# Designing an antibody Fv against phosphocarrier protein HPr

The target is HPr from Eubacteriales, a small phosphocarrier protein of the kind bacteria use in sugar uptake.

Target sequence: MVKQEIVVNNQSGLHARPANEFVKMAAHYPCKVTLAKGSKNYNGKSIVSVLSACVKCGSSIEIVCDGEQEEEALRDLVQAVKSGLGE

Starting Fv: VH: QVQLQQSGAELVKPGASVKLSCTPSGFTNSNPNIQWVKQRPEQGLEWIGRILISVSFPKYDPKFQGKATITADTSSNTAYLQLSSLTSEDTAVYYCASIKYIDKGGITIVYWGQGTTVTVSS VL: DIEMTQSPSSLGVSVGEKVTMSCKSSQNLLVSSTQKNLLAWYQQKPGQSPKLLIYWASTRLSGVPDRFTGTGSGTDFTLTISSVKAEDLAVYYCQQTYLSPLTFGAGTKLELK

Structure prediction before any mutation:
């Protein structure tokens, strides 16, 4: 299991198109992808779960990857979030 | 019947560019991770890079930064490898390969294309 | 980058012999949560594309003969062919699939004596 805390800085946060991009990317990896926000965990491969996390611009989240390709997945997802998820 | 169909052989001059294609078909879960591999005559395999097609997200071996550009067309599910500023060192067979992970049961599936021969000749 | 070292570079063999070849990685390939080593073995015959034989260091792909056995964990891996057939004459490559760049070993060429 590997994890990293990150601040989401794109204008929309994890809503609409950025949320869909995150979920589509996470689906490429066999490992479990979890978003931690506050005391709750969300399924990073489920658009409904990611949207329910209500991640706004400026929010702090933790991306957790557990399983096969966990290191690759974490590095890619962190890079994608830092790059703004297409915003 | 999973297949990776690659574009045909290329004969090109030094300094030119070439763009190779790889089209997967027959996949039941359509999230392919397409990788590109170089093999010079009678030499080993070199990993060039890969692309996550659904999000057009490439990653490269640093040795191929500036030489190789990997792109995708998500509508046709096709990956491309463009090679620039060709030299004799670029004469090789270029393979595409797909690593597919099936989350249910954790099965790894790997498919290889037939290869595309690129010959750089003056 | 994770370096992959294969040895020997070539092996002379007679049909029916047992052969072993080594693949060593510069980093641990074991994913502790799954207990899987992210190491694959490929066979490549002259003029052909590589073919996957073994993934997770020891799991044979469906259709691969049981004379092919992968063993090892962490950084040290072995491919064994229990009784070589003429059709097994090829170059064998290991590849780590732990982290990009997904590096290959230099290969072990299996030749007929």

The site spans two helices and the loops beside them. One helix presents Lys24, Met25, Ala27 and His28, followed by Tyr29 and Pro30 in a loop. A largely acidic stretch runs from Asp66 through Gly67, Glu68 and Gln69 into the other helix, which carries Glu70, Glu71, Glu72, Arg75, Asp76, Gln79 and Ala80.

Binder residues are marked HC (heavy chain) or LC (light chain), and unmarked residues belong to the target. Numbering is sequential along each chain and follows no antibody scheme. Each candidate is built from the best design so far, called the reference, and compared with it. The structures and all effects on binding are computed, not measured.

## 1. LC Ser33→Asn

LC Ser33, in CDR-L1, forms a hydrogen bond with Asp66. What happens when a longer polar residue, asparagine, takes its place?

The candidate scores below the reference and is set aside. Asparagine still bonds to Asp66, so the contacts do not explain the decline.

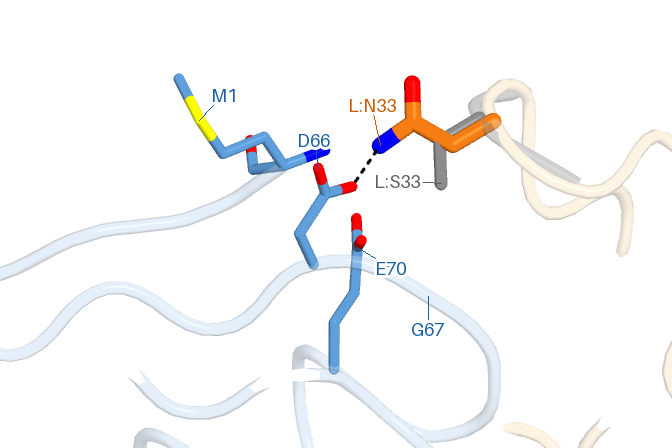
LC Ser33→Asn near Met1, Asp66, Gly67 and Glu70, with the old side chain gray, the new one orange and target residues blue. These views use one predicted model apiece and draw its polar contacts as dashes; the discussion ignores those that don't recur across predictions.

## 2. HC Pro32→Ile

HC Pro32, in CDR-H1, only grazes His28. Does changing it to isoleucine matter?

Predicted affinity increases, and this candidate becomes the reference. Isoleucine has just as little contact with His28, but HC Asn31 now rests against Ala27 and HC Leu52 reaches Tyr29. The benefit is probably indirect: removing proline's backbone constraint may let nearby residues settle against the target.

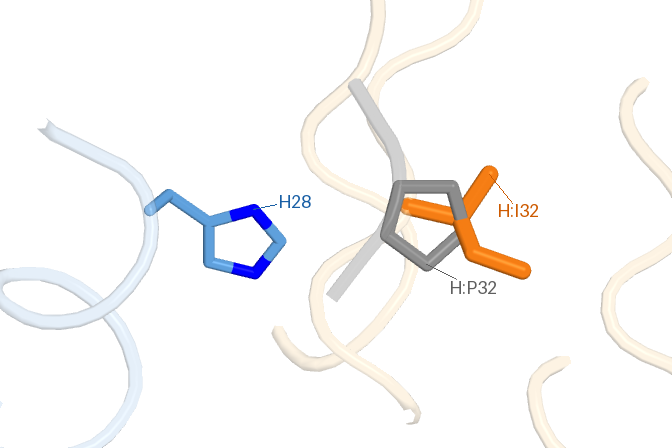
HC Pro32→Ile beside His28.

## 3. HC Arg50→Thr

HC Arg50, in CDR-H2, forms salt bridges with Glu72 and Asp76. How does a small, neutral threonine fare here?

Predicted binding is greatly reduced, and arginine stays. Threonine makes no lasting contact with the target. HC Asn31 also loses Ala27, and HC Leu52 loses Met25 and Tyr29. The acidic pair seems to need a long, positive partner, which may also hold the neighboring loops in position.

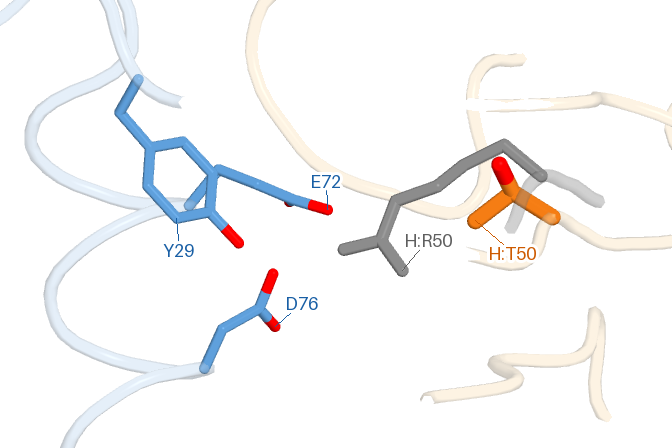
HC Arg50→Thr with Tyr29, Glu72 and Asp76.

## 4. HC Leu52→Tyr

In CDR-H2, HC Leu52 lies against Met25, His28 and Tyr29. What does tyrosine do in this spot?

The candidate is a far poorer predicted binder and is dropped. It has no reliably modelled pose, so its contacts cannot be read. A plausible explanation is that the rigid ring and its hydroxyl need more room than leucine occupies.

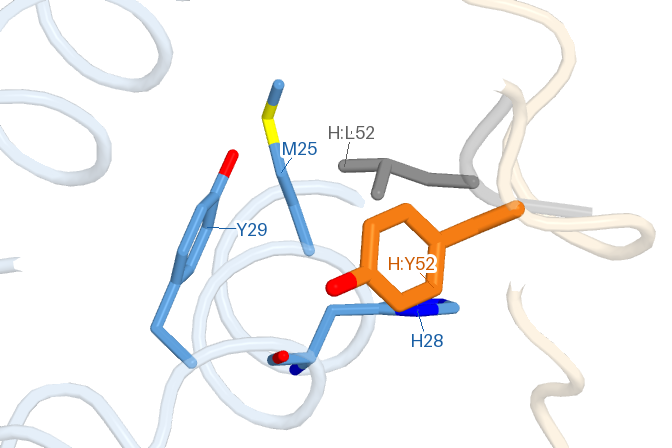
HC Leu52→Tyr overlaid on the reference pose, with Met25, His28 and Tyr29.

## 5. HC Phe57→Lys

The ring of HC Phe57, also in CDR-H2, contacts Met25, Asp76 and Gln79. How does a positive lysine compare?

It scores far below the reference, so phenylalanine remains. The placement of this Fv on the target is uncertain. Lysine could in principle pair with Asp76, but a thin, charged chain probably cannot replace a broad nonpolar face that spans both helices.

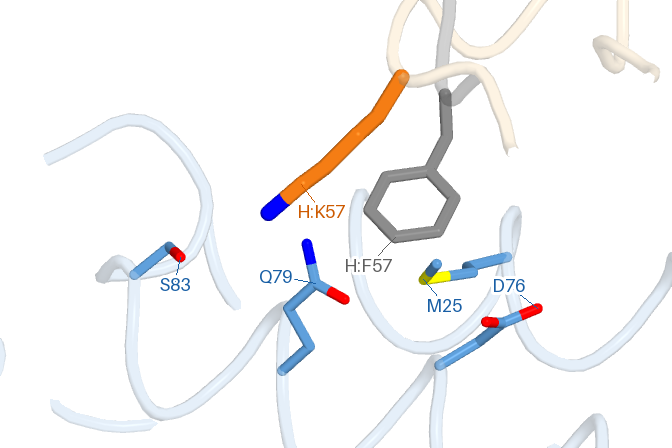
HC Phe57→Lys overlaid on the reference pose, with Met25, Asp76, Gln79 and Ser83.

## 6. HC Arg50→Tyr + LC Leu38→Tyr

HC Arg50 pairs with Glu72 and Asp76, while LC Leu38, in CDR-L1, leans on Glu68. What follows when both become tyrosine?

Predicted affinity decreases sharply, and neither edit is kept. No dependable pose emerges. Losing the arginine's salt bridges is a likely cause, given candidate 3, but the effect of the LC edit cannot be separated out.

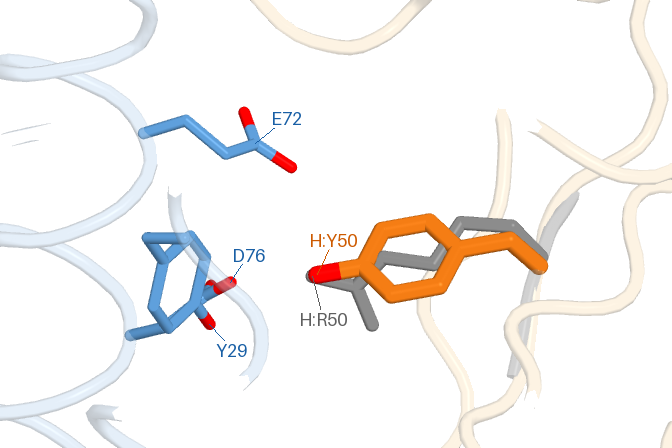
HC Arg50→Tyr overlaid on the reference pose, with Tyr29, Glu72 and Asp76.

## 7. HC Val55→Ile

HC Val55, in CDR-H2, sits against Lys24 and Met25. What is the effect of isoleucine's extra carbon?

Predicted binding is reduced, and valine is retained. Isoleucine keeps both contacts and adds His28, but HC Leu52 comes away from Met25 and Tyr29. The added bulk may crowd its neighbor, so that a new contact brings no better fit overall.

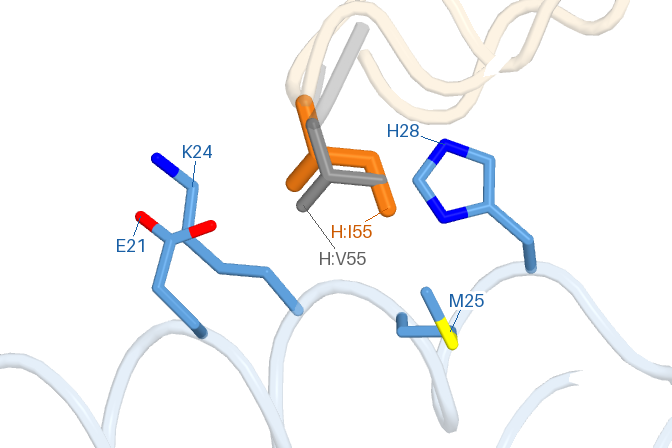
HC Val55→Ile with Glu21, Lys24, Met25 and His28.

## 8. LC Val31→Pro

LC Val31, in CDR-L1, rests on Gly67. How does the interface respond to proline?

This is a poorer predicted binder, and the reference stands. Proline has no stable contact with the target. LC Ser33 switches its hydrogen bond from Asp66 to Glu70, LC Thr34 picks up Glu68, and HC Leu52 loses Met25. These shifts suggest that proline reshapes CDR-L1 into a less suitable form.

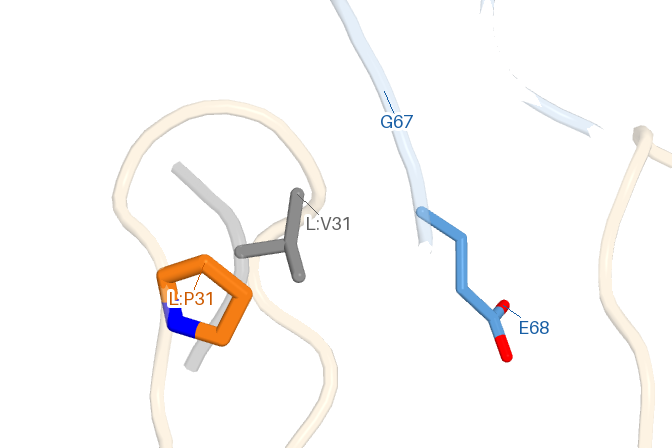
LC Val31→Pro beside Gly67 and Glu68.

## 9. HC Ser30→Gln + HC Lys59→His

HC Ser30, in CDR-H1, just brushes His28, whereas HC Lys59, in CDR-H2, forms salt bridges with Glu72 and Asp76. What do glutamine and histidine do together?

The pair scores below the reference and is discarded. Glutamine finds no steady partner. Histidine gives up both salt bridges and instead lies against Arg75 and hydrogen-bonds to it. Arg75 also gains a backbone hydrogen bond with LC Ser100, loses LC Leu99 and comes close to the like charge of HC Arg50, while HC Leu52 loses Met25 and Tyr29. Poorer charge pairing is the likely cause, although neither edit is tested alone.

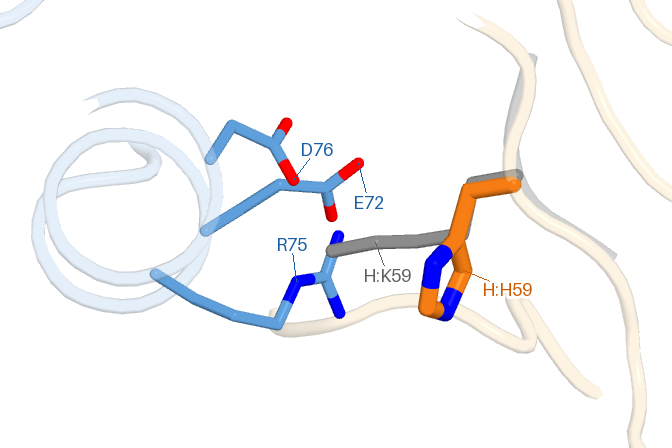
HC Lys59→His with Glu72, Arg75 and Asp76.

## 10. HC Leu52→Phe

HC Leu52 contacts Met25, His28 and Tyr29. How does a ring without tyrosine's hydroxyl fare?

Predicted affinity decreases, though less than with tyrosine, and leucine stays. Phenylalanine keeps His28 and Tyr29, but both it and HC Val55 lose Met25. New contacts from HC Tyr101 to Glu68 and from LC Tyr98 to Glu71 do not make up the difference. Both aromatic results suggest that this space suits a smaller aliphatic side chain.

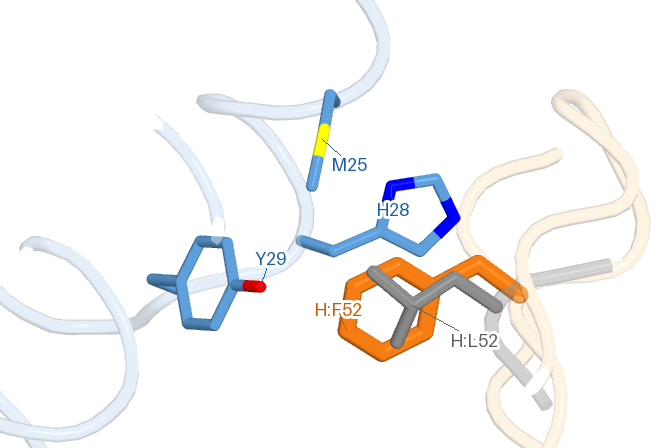
HC Leu52→Phe with Met25, His28 and Tyr29.

## 11. LC Ser100→Tyr

LC Ser100, in CDR-L3, holds Glu72 through backbone and side-chain hydrogen bonds. What if its hydroxyl is carried on a tyrosine ring instead?

Predicted binding is much reduced, so serine is kept. Tyrosine touches Glu72 but makes neither hydrogen bond. The salt bridge from HC Arg50 to Glu72 also goes, along with the contacts of LC Leu99 with Glu71 and HC Leu52 with Met25. Serine's small size probably lets both chains gather around Glu72.

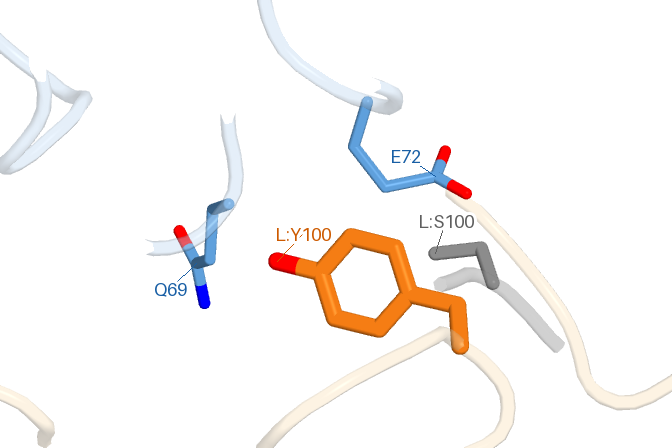
LC Ser100→Tyr beside Gln69 and Glu72.

## 12. HC Ser54→Asp + HC Gly106→Ser

HC Ser54, in CDR-H2, has a hydrogen bond to His28 and a backbone hydrogen bond with Lys24. HC Gly106, in CDR-H3, scarcely reaches Pro30 and Glu68. What comes of adding a charge at the first position and a hydroxyl at the second?

The candidate is a better predicted binder, and both edits enter the reference. Aspartate keeps the bond to His28 and rests against Lys24 without the backbone bond, while the new serine hydrogen-bonds to Glu68. HC Asn31 trades its packing on Ala27 for a hydrogen bond to that residue's backbone, HC Leu52 loses Tyr29, and HC Val55 loses Met25. The new hydrogen bonds may help, as may a negative charge near Lys24, but neither edit can be credited alone.

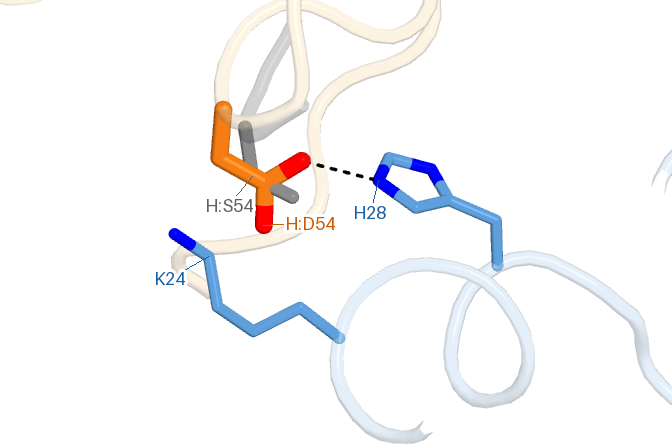
HC Ser54→Asp with Lys24 and His28.

## 13. HC Phe57→Tyr

HC Phe57 lies across Met25, Asp76 and Gln79. Does a hydroxyl on its ring make a difference?

The candidate scores below the reference and is not carried forward. Tyrosine retains Met25 and Asp76 but loses Gln79. HC Asp54 gains a backbone hydrogen bond with Lys24, and HC Leu52 loses Met25. Keeping the ring costs less than switching to lysine, but the hydroxyl may shift it from its preferred seat.

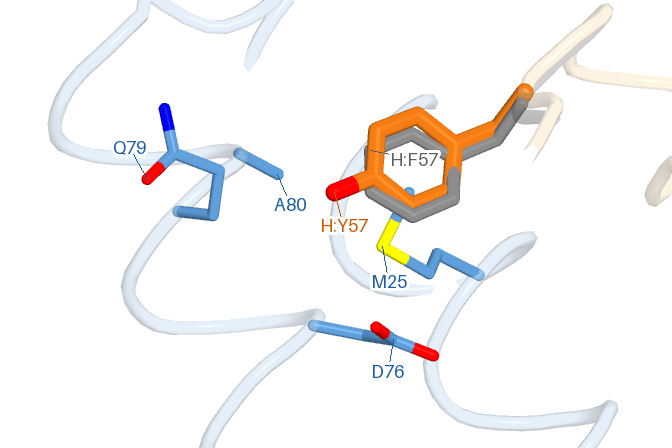
HC Phe57→Tyr with Met25, Asp76, Gln79 and Ala80.

## 14. LC Ser33→Asn

In the current reference, LC Ser33 hydrogen-bonds to Asp66 and to the backbone of Gly67. How does the edit from candidate 1 behave in this setting?

Predicted binding is essentially unchanged, and the reference keeps serine. Asparagine bonds to Asp66 only, which suggests that the Gly67 bond adds little. The same edit can evidently fare differently in different backgrounds, though it helps in neither of these.

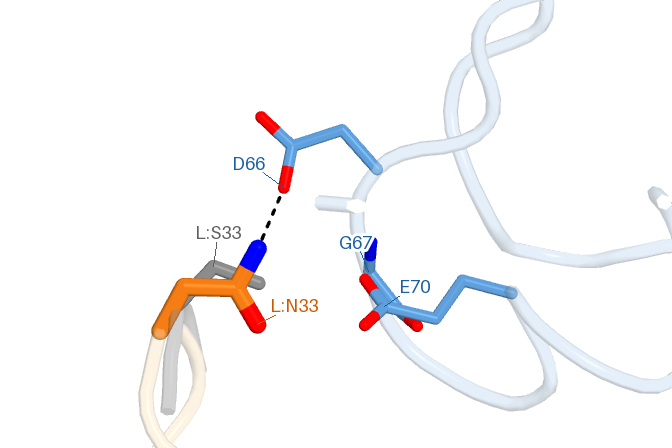
LC Ser33→Asn with Asp66, Gly67 and Glu70.

## 15. HC Ile107→Arg

HC Ile107, in CDR-H3, touches Pro30 and has a backbone hydrogen bond with Glu68. What does a long, positive arginine do here?

Predicted binding is improved, making this the new reference. Arginine itself has no persistent target contact. HC Val55 regains Met25 and LC Thr97 makes a backbone hydrogen bond with Gln69, while HC Leu52 loses Met25 and LC Val31 loses Glu68. These exchanges offer no clear explanation. Longer-range attraction to the acidic site is one possibility.

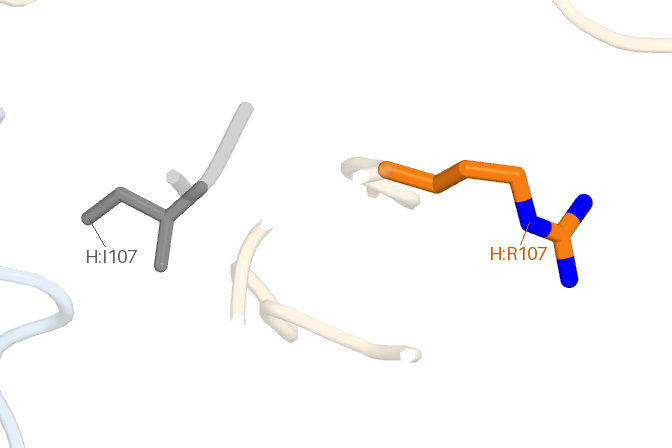
HC Ile107→Arg, with the earlier binder overlaid on the candidate's pose and no target residue close enough to draw.

## 16. HC Ile32→Pro + HC Asp54→Ser

HC Ile32 only skims His28, while HC Asp54 rests against it and forms a hydrogen bond. What happens when both return to their starting residues?

Predicted affinity decreases, so isoleucine and aspartate remain. Proline still hardly meets His28, and serine bonds to His28 and restores the backbone bond with Lys24. HC Asn33 gains a hydrogen bond to His28, but HC Asn31 loses its bond to the Ala27 backbone, which may contribute to the decline. At least one of the reversed edits appears to remain useful, though this pairing cannot show which.

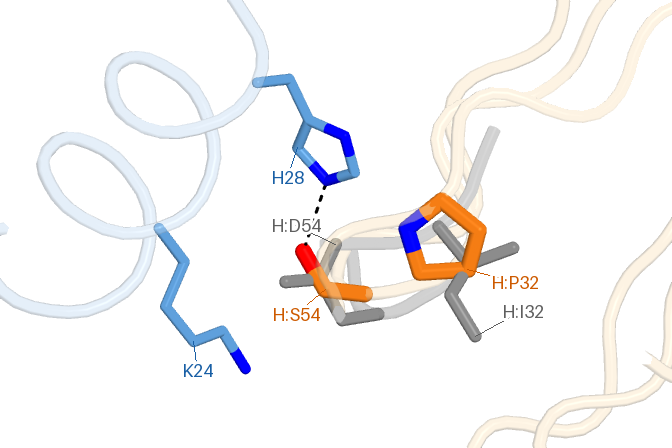
HC Ile32→Pro + HC Asp54→Ser with Lys24 and His28.

## The resulting design

Candidate 15 is the best overall and scores far above the starting Fv, with a confidently modelled interface. It carries HC Pro32→Ile + HC Ser54→Asp + HC Gly106→Ser + HC Ile107→Arg.

Final Fv: VH: QVQLQQSGAELVKPGASVKLSCTPSGFTNSNINIQWVKQRPEQGLEWIGRILIDVSFPKYDPKFQGKATITADTSSNTAYLQLSSLTSEDTAVYYCASIKYIDKGSRTIVYWGQGTTVTVSS VL: DIEMTQSPSSLGVSVGEKVTMSCKSSQNLLVSSTQKNLLAWYQQKPGQSPKLLIYWASTRLSGVPDRFTGTGSGTDFTLTISSVKAEDLAVYYCQQTYLSPLTFGAGTKLELK

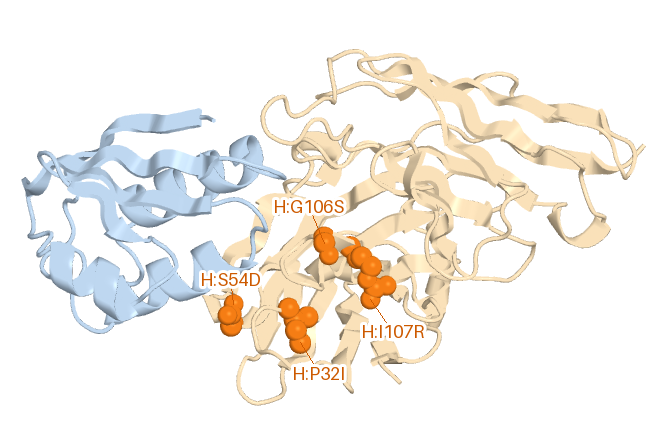
The final complex, with the target pale blue, the binder pale orange and side chains that differ from the start as orange spheres.

## What this target wants from a binder

The predictions favor long, positive side chains facing Glu72 and Asp76, supplied by HC Arg50 and HC Lys59, with a small hydrogen-bonding partner for Glu72 at LC Ser100. Around Met25 and His28 they favor closely sized nonpolar residues: aliphatic HC Leu52 and HC Val55, and the plain ring of HC Phe57 reaching across to Asp76, Gln79 and Ala80.

Along the acidic loop, LC Val31 covers Gly67 and LC Ser33 bonds to Asp66. The modelled interface also includes LC Trp56 and LC Leu38 at Glu68, HC Tyr101 at Pro30, and LC Tyr98 and LC Leu99 at Glu71, though none of these is tested individually.

The predicted gains come from around this core. They favor isoleucine at HC position 32 and arginine at HC position 107, both apparently acting indirectly, and the combination of HC Asp54 with HC Ser106. The predictions argue against removing the salt bridges, enlarging HC Leu52, HC Val55 or LC Ser100, making HC Phe57 more polar, and replacing LC Val31 with proline.